# Minibinder mutations against gammaproteobacterial cytochrome c

The target is cytochrome c from Gammaproteobacteria.

Target sequence: MKTSNYRALFFIAALLSFPLASFAEPGTRINISLDEPARAFVLKEMRGLLLGLQQMTAALASDDMETVAKAAKPLGMQMMRNVPKSLMQKLPKEFRKLGSSVHRDFDMIAQDAQDLEDSQHTLTQLSATLAKCVACHAIYQITAESNESR

Starting binder sequence: EKTELTAEEFIAKMREKLEKGEDIYVISIGDDEFWLFVMDDDGMDQYYFKADEGQKEEAAEVQRAVEEVSRILRARRQ

The two are predicted to dock like this:
């Protein structure tokens, strides 16, 4: 009555030898594949938004609401004038809706900074707009199209 | 696609799209450049009017129309 479970011991040892972590790389973002000119355009716009955010927050720290309004306005919907139609057609619908919502938010920030001169109100608006930036960057990423023979 | 319009065409287009309940947004840039954005599920169409130096009265008329439509659009979202 000495039944050794060699298969059970062998299974346990084999399982301990397998890498366990290699299958759990979840949460890839949605790729937006763009050629070099389109990708460069988008990256330039993102740097412009970052610069505008820095200028607005520096002005807010000084309670300089005129400068807040002047920094916000160029980030509004007027920024969409420069987007080529061919690029717009490559962007997912939800990406476009979120993007236009962000640009409309900057129009409202510029208007309210000018009309109310209330730094706390502006900061609340900016916080809500930045939440949209965070959400979009959690969902999407821009990747370059392969261009091996071209 | 970006379509340049005259002042009269811009005002008419903006009001037409508003009446039809299309998803639109309008802006002014300075006192002489105006844009109408028409958004749908497939993309965004753009129309603009840019006044030259001889068109100050046209620019003022378009500015007033843009302000009126902007107030209507804000009221609808709130």
């Amino acid at each position: 009555m000495k039944t050794s479970n060699y298969r059970a011991l062998f299974f346990i040892a084999a399982l301990l030898s397998f890498p366990l972590a290699s299958f759990a790389e979840p949460g890839t973002r949605i790729n937006i594949s763009l050629d070099e000119p389109a990708r460069a355009f988008v990256l330039k716009e993102m740097r412009g938004l970052l610069l505008g955010l820095q200028q607005m927050t520096a002005a807010l720290a000084s309670d300089d609401m005129e400068t807040v309004a002047k920094a916000a306005k160029p980030l509004g919907m007027q920024m969409m004038r420069n987007v080529p139609k061919s690029l717009m057609q490559k962007l997912p619908k939800e990406f476009r809706k979120l993007g236009s919502s962000v640009h409309r938010d900057f129009d409202m920030i510029a208007q309210d900074a000018q009309d109310l001169e209330d730094s706390q109100h502006t900061l609340t608006q900016l916080s809500a707009t930045l939440a949209k930036c965070v959400a979009c960057h959690a969902i999407y990423q821009i990747t370059a199209e392969s261009n091996e023979s071209r | 696609e970006k379509t340049e319009l005259t002042a009269e065409e811009f005002i008419a287009k903006m009001r037409e799209k508003l009446e039809k309940g299309e998803d639109i947004y309008v802006i002014s840039i300075g006192d002489d450049e105006f844009w109408l954005f028409v958004m749908d599920d497939d993309g965004m169409d753009q129309y603009y009017f840019k006044a030259d130096e001889g068109q100050k009265e046209e620019a003022a008329e378009v500015q007033r129309a843009v302000e009126e439509v902007s107030r209507i659009l804000r009221a609808r979202r709130q």

All structures and binding changes here are computed predictions, not measurements.

## Strand 4 and the loops

Upon p.Gln46Lys, the complex is predicted to form far less readily. Binder Gln46, on strand 4, grazes target Met80 and Arg81. With lysine, the binder sits differently and the new side chain only brushes target Ile30, so the loss may reflect the changed placement as a whole.

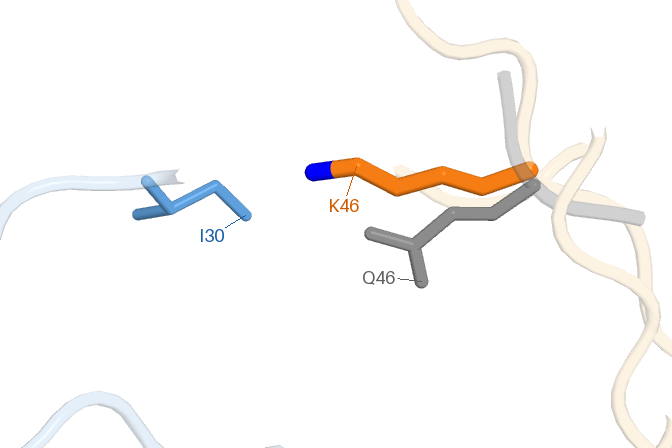
p.Gln46Lys near target Ile30, with the old binder laid onto the new pose (old side chain gray, new one orange, target blue). Each close-up shows one of several predicted models, with close polar atoms joined by dashes; the description keeps to bonds found in a majority of the models.

In the modelled complex, the p.Asp41Pro design binds less favorably than the parent sequence, meaning the best design so far. Binder Asp41 rests against target Lys93 and makes a backbone hydrogen bond to target Arg96. Proline hardly reaches either, perhaps because its ring restricts the loop's shape. A like-charge approach between binder Arg77 and target Arg104 also disappears.

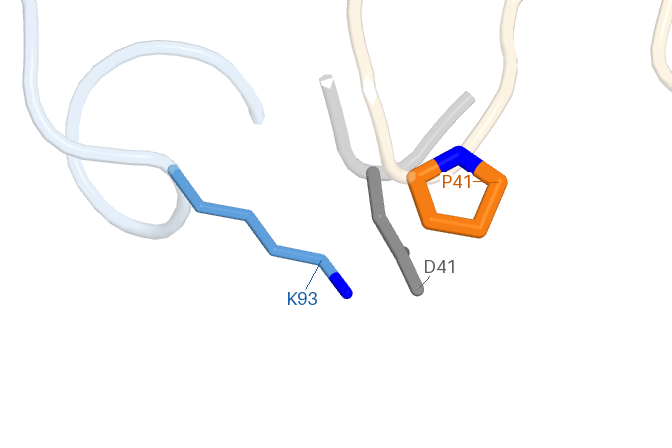
p.Asp41Pro beside target Lys93.

With p.Glu1Gln, predicted binding goes down. The binder's first residue lies against target Lys85 as glutamate but only skims it as glutamine. The two are similar in size, which suggests that the negative charge matters.

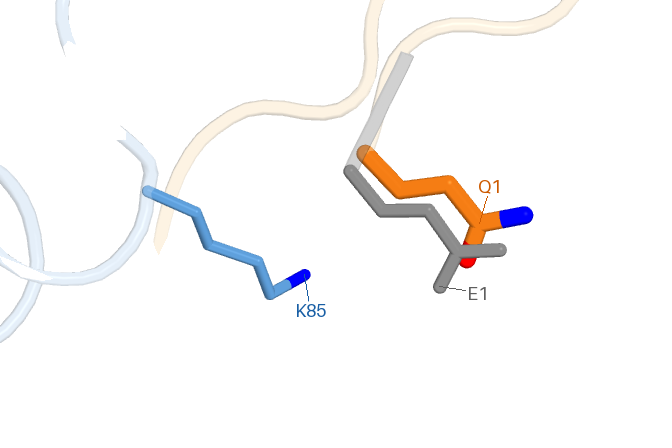
p.Glu1Gln beside target Lys85.

## Strands 2 and 3 and their flanking loops

The p.Ile27Asn design looks like a far worse binder than the parent sequence in the predictions. Binder Ile27, on strand 2, nestles against target Met77 and Gln78, whereas the asparagine design cannot be placed reliably. A polar amide is probably a poor partner for the greasy methionine.

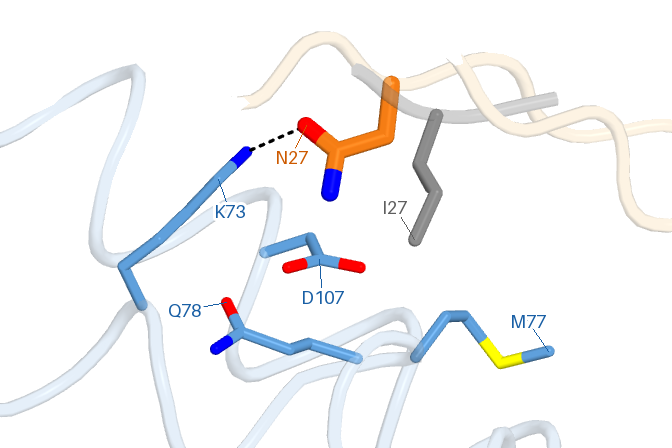
p.Ile27Asn with target Lys73, Met77, Gln78 and Asp107.

Upon p.Asp42Leu, the complex is expected to form about as readily. Both side chains merely graze target Arg96, so charge at this loop position seems to matter little. The binder keeps Asp42.

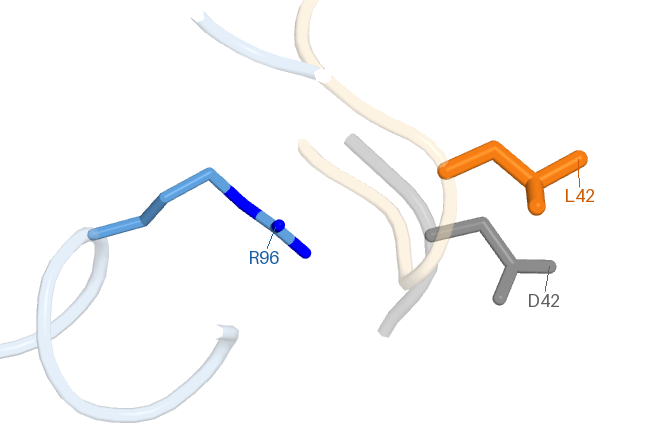
p.Asp42Leu near target Arg96.

As modelled, the p.Glu22Lys design binds far less favorably than the parent sequence. Binder Glu22 lies in a loop with no lasting target contact, yet the lysine design has no dependable placement. The contacts do not explain this, though added positive charge may suit a site rich in lysine and arginine poorly.

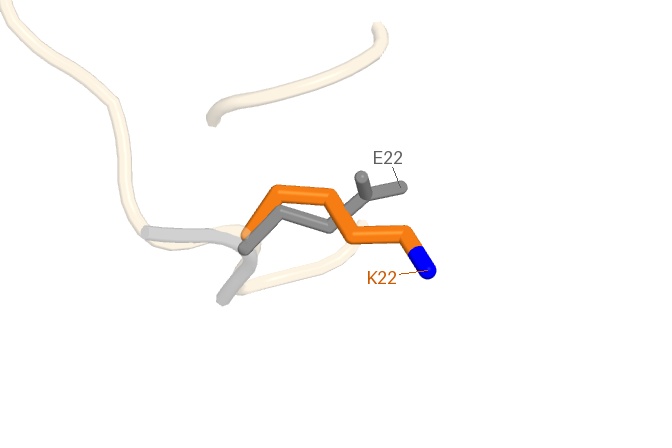
p.Glu22Lys, with no target residue close enough to draw.

With p.Met39Glu, computed binding goes up, and this design becomes the parent sequence. Binder Met39, on strand 3, only brushes target Arg104. Glutamate instead makes light contact with target Arg96, Lys97 and Ser100. It forms no steady salt bridge, so the gain may come from general attraction to this basic patch.

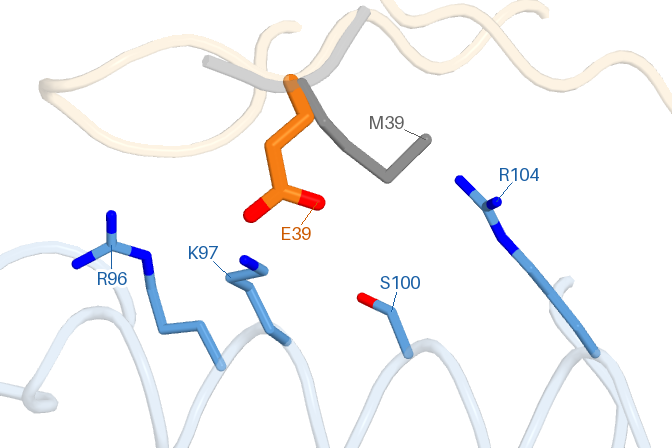
p.Met39Glu with target Arg96, Lys97, Ser100 and Arg104.

## The sheet facing target Met77 to Val83

The p.Gln46Tyr design is predicted to be a worse binder than the parent sequence. In that parent, binder Gln46 hydrogen-bonds to the backbone of target Met80. Tyrosine bonds to the backbone of target Val83 instead and leans on Arg81, while binder Phe37 gains contact with target Met80. These additions apparently fail to offset the lost bond or the cost of fitting a bulky ring.

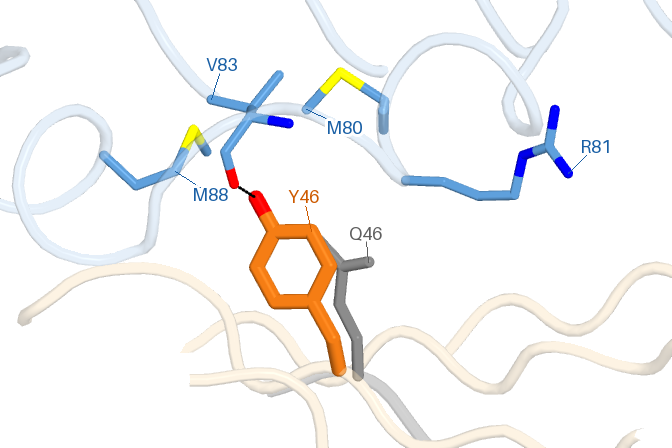
p.Gln46Tyr with target Met80, Arg81, Val83 and Met88.

Upon p.Ile29Val, the modelled complex forms about as readily. Binder Ile29, on strand 2, touches target Gln78 and Arg81, and the shorter valine retains only Gln78. The extra reach seems dispensable, though the parent sequence keeps isoleucine.

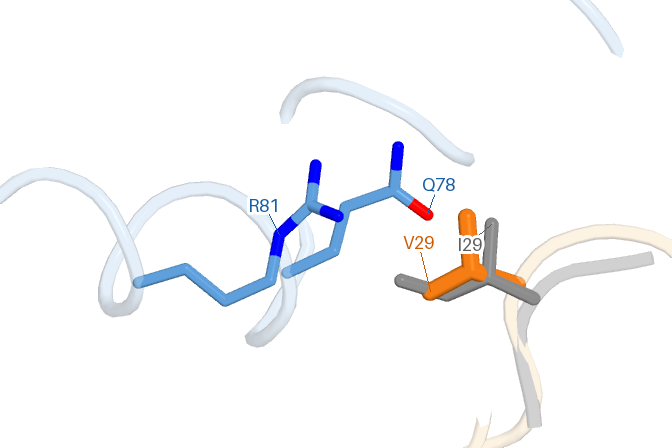
p.Ile29Val beside target Gln78 and Arg81.

In the computed complex, the p.Ile29Lys design binds far less favorably than the parent sequence. Lysine gives up the packing against target Gln78 and Arg81 and brings a positive charge close to that arginine. Since valine is tolerated, repulsion and the loss of a compact nonpolar side chain are the likely causes.

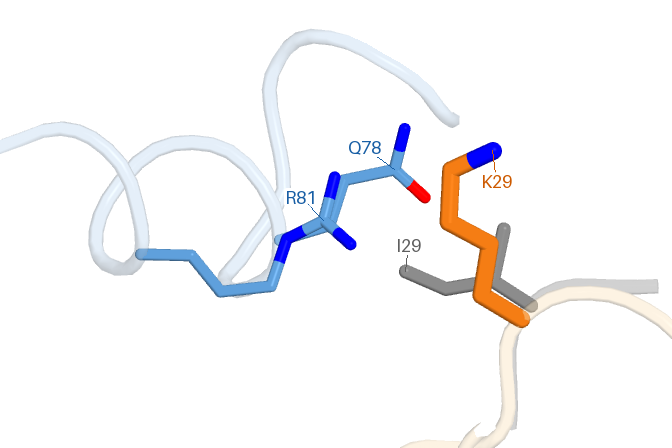
p.Ile29Lys beside target Gln78 and Arg81.

With p.Phe37Leu, expected binding drops. Binder Phe37, on strand 3, presses against target Met77, while leucine only skims Met77, Met80 and Arg81. The aromatic ring probably fills this space better.

Other contacts shift too. Binder Tyr25 loses its hydrogen bond to target Asp107, and binder Ile29 loses its packing against target Arg81. Binder Gln46 moves its hydrogen bond from the backbone of target Met80 to that of Arg81, and binder Arg74 gains a salt bridge with target Asp112.

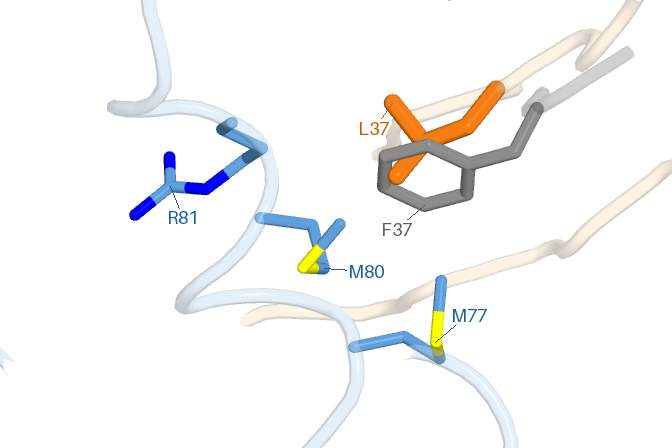
p.Phe37Leu with target Met77, Met80 and Arg81.

The p.Gln46Lys design, now made with Glu39 present, looks like a better binder in the predictions and becomes the parent sequence. Where glutamine bonds only to the backbone of target Met80, lysine reaches the backbones of Met80, Arg81 and Val83. Its ammonium group is well suited to donating hydrogen bonds to several carbonyl oxygens. Binder Phe37 also gains packing against target Met80, and binder Glu39 forms a salt bridge with target Arg104.

The same mutation fares far worse in the starting sequence, which differs only at position 39. Its predicted benefit therefore depends on that background, possibly because Glu39 helps hold the binder in place.

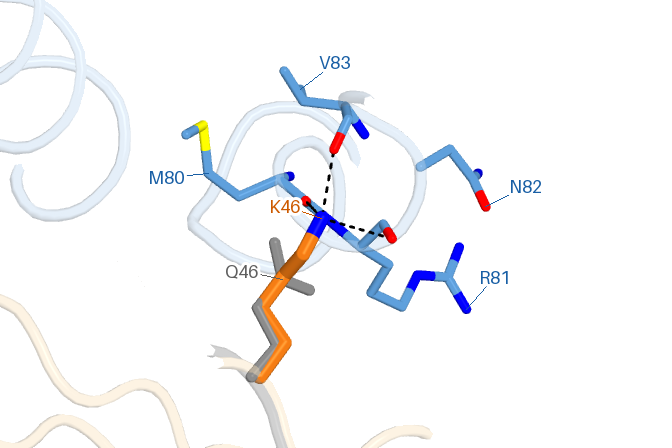
p.Gln46Lys with target Met80, Arg81, Asn82 and Val83.

## Outside the contact surface

Upon p.Asp45Ala, the complex is predicted to form far less readily. Binder Asp45, on strand 4, has no consistent target contact, but the alanine design has no reliable position on the target. The contacts offer no explanation, although the aspartate may contribute through overall charge or local structure.

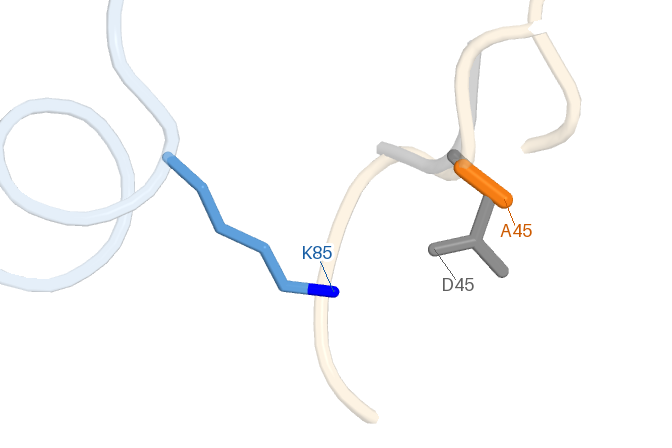
p.Asp45Ala near target Lys85, with the variant laid onto the earlier design's pose.

As modelled, the p.Glu9Gln design binds about as favorably as the parent sequence and is not carried forward. Neither side chain at this helix 1 position engages the target steadily. Binder Lys46 gains packing against target Arg81 without evident benefit.

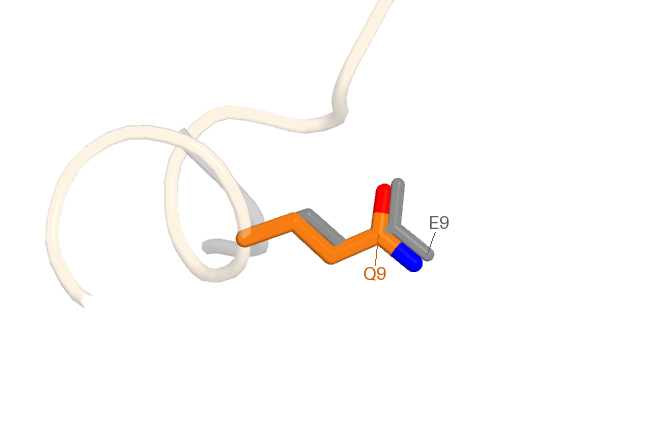
p.Glu9Gln, with no target residue near enough to draw.

## Along target Arg96 to Asp112

With p.Tyr25Glu, predicted binding rises, and the mutation joins the parent sequence. Binder Tyr25, on strand 2, lies against target Met77, Arg104 and Asp107 and hydrogen-bonds to the aspartate. Glutamate keeps only the Met77 and Arg104 contacts.

Binder Asp23 and Glu39 lose their salt bridges with target Arg104, and Glu39 pairs with target Arg96 instead. New backbone hydrogen bonds link binder Ser28 to target Lys73 and binder Asp40 to target Arg96. The gain may come from this rearrangement and the added negative charge more than from any single contact.

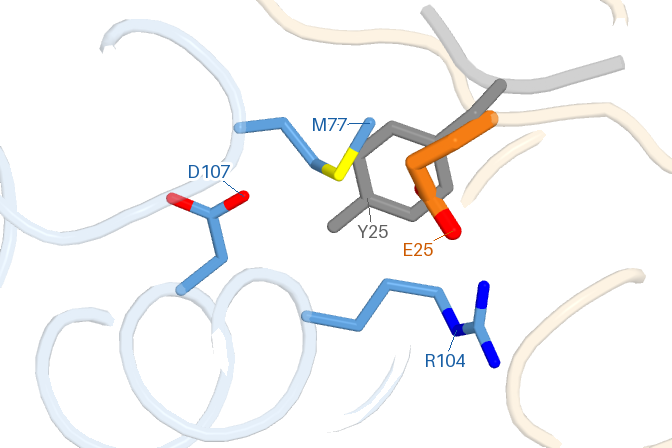
p.Tyr25Glu with target Met77, Arg104 and Asp107.

The p.Arg77Asp design is computed to be a worse binder than the parent sequence. Binder Arg77, on helix 2, rests against target Arg104 despite their like charges. Aspartate makes no lasting contact, although binder Glu25 gains a salt bridge with that target arginine. The long side chain's packing seems to be worth more than relief from repulsion.

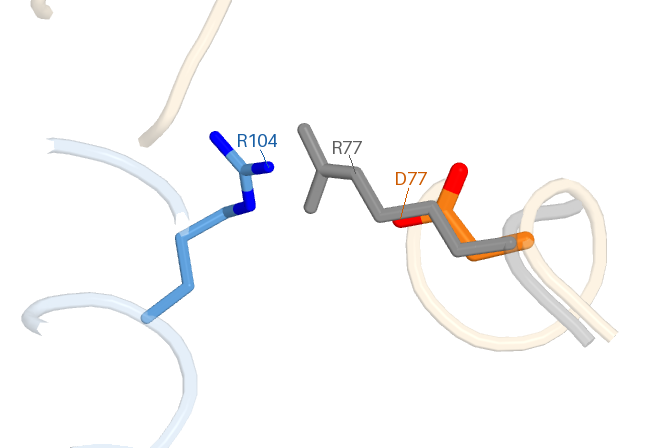
p.Arg77Asp near target Arg104.

Upon p.Glu39Tyr, the complex is expected to form far less readily. Binder Glu39 has a salt bridge with target Arg96 and a hydrogen bond to Ser100, whereas tyrosine only brushes target Met77 and Ser100. Binder Asp45 gains a salt bridge with target Lys85, but binder Arg74 loses its own with target Asp112. Both uncharged residues at position 39, methionine and tyrosine, trail glutamate, which points to the carboxylate as the useful feature.

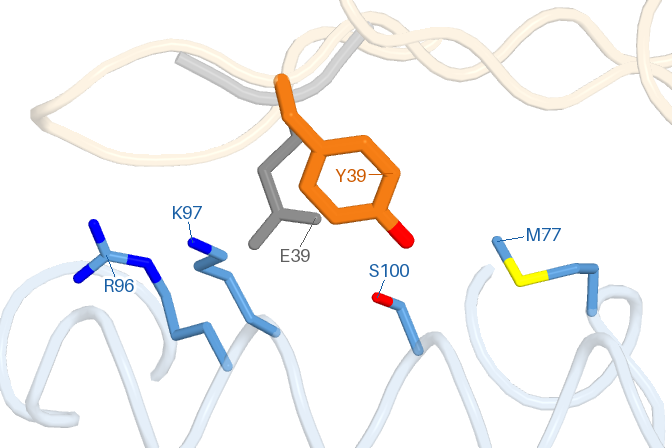
p.Glu39Tyr with target Met77, Arg96, Lys97 and Ser100.

## The whole interface

The best design carries p.Tyr25Glu + p.Met39Glu + p.Gln46Lys. It is predicted to bind far better than the starting sequence, and its interface is modelled with confidence.

Final binder sequence: EKTELTAEEFIAKMREKLEKGEDIEVISIGDDEFWLFVEDDDGMDKYYFKADEGQKEEAAEVQRAVEEVSRILRARRQ

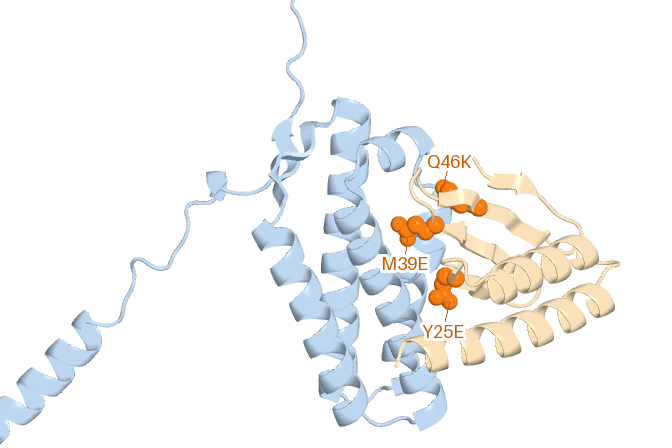
The final complex, with the target pale blue, the binder pale orange and the side chains that differ from the start as orange spheres.

The predictions favor a binder sheet with a nonpolar center over target Met77, Gln78, Met80 and Arg81. That means isoleucine at binder position 27, isoleucine or valine at 29, and phenylalanine over leucine at 37. Binder Trp35 and Glu33 also engage target Arg81, through packing and a salt bridge respectively, though neither is tested by mutation.

Around this center, the predictions favor acidic binder residues facing basic target ones: Glu39 at Arg96, Asp41 at Lys93, Glu25 near Arg104 and, in the starting design, Glu1 at Lys85. Positive side chains are favored where they make specific contacts, as binder Lys46 does with the target backbone once Glu39 is present, and as binder Arg77 does against target Arg104.

The changes to avoid in the binder are a small polar residue at 27, positive charge at 29, proline at 41, tyrosine at 39 or 46, and aspartate at 77. The predictions also favor keeping binder Glu22 and Asp45, even though neither has a steady target contact when it is mutated.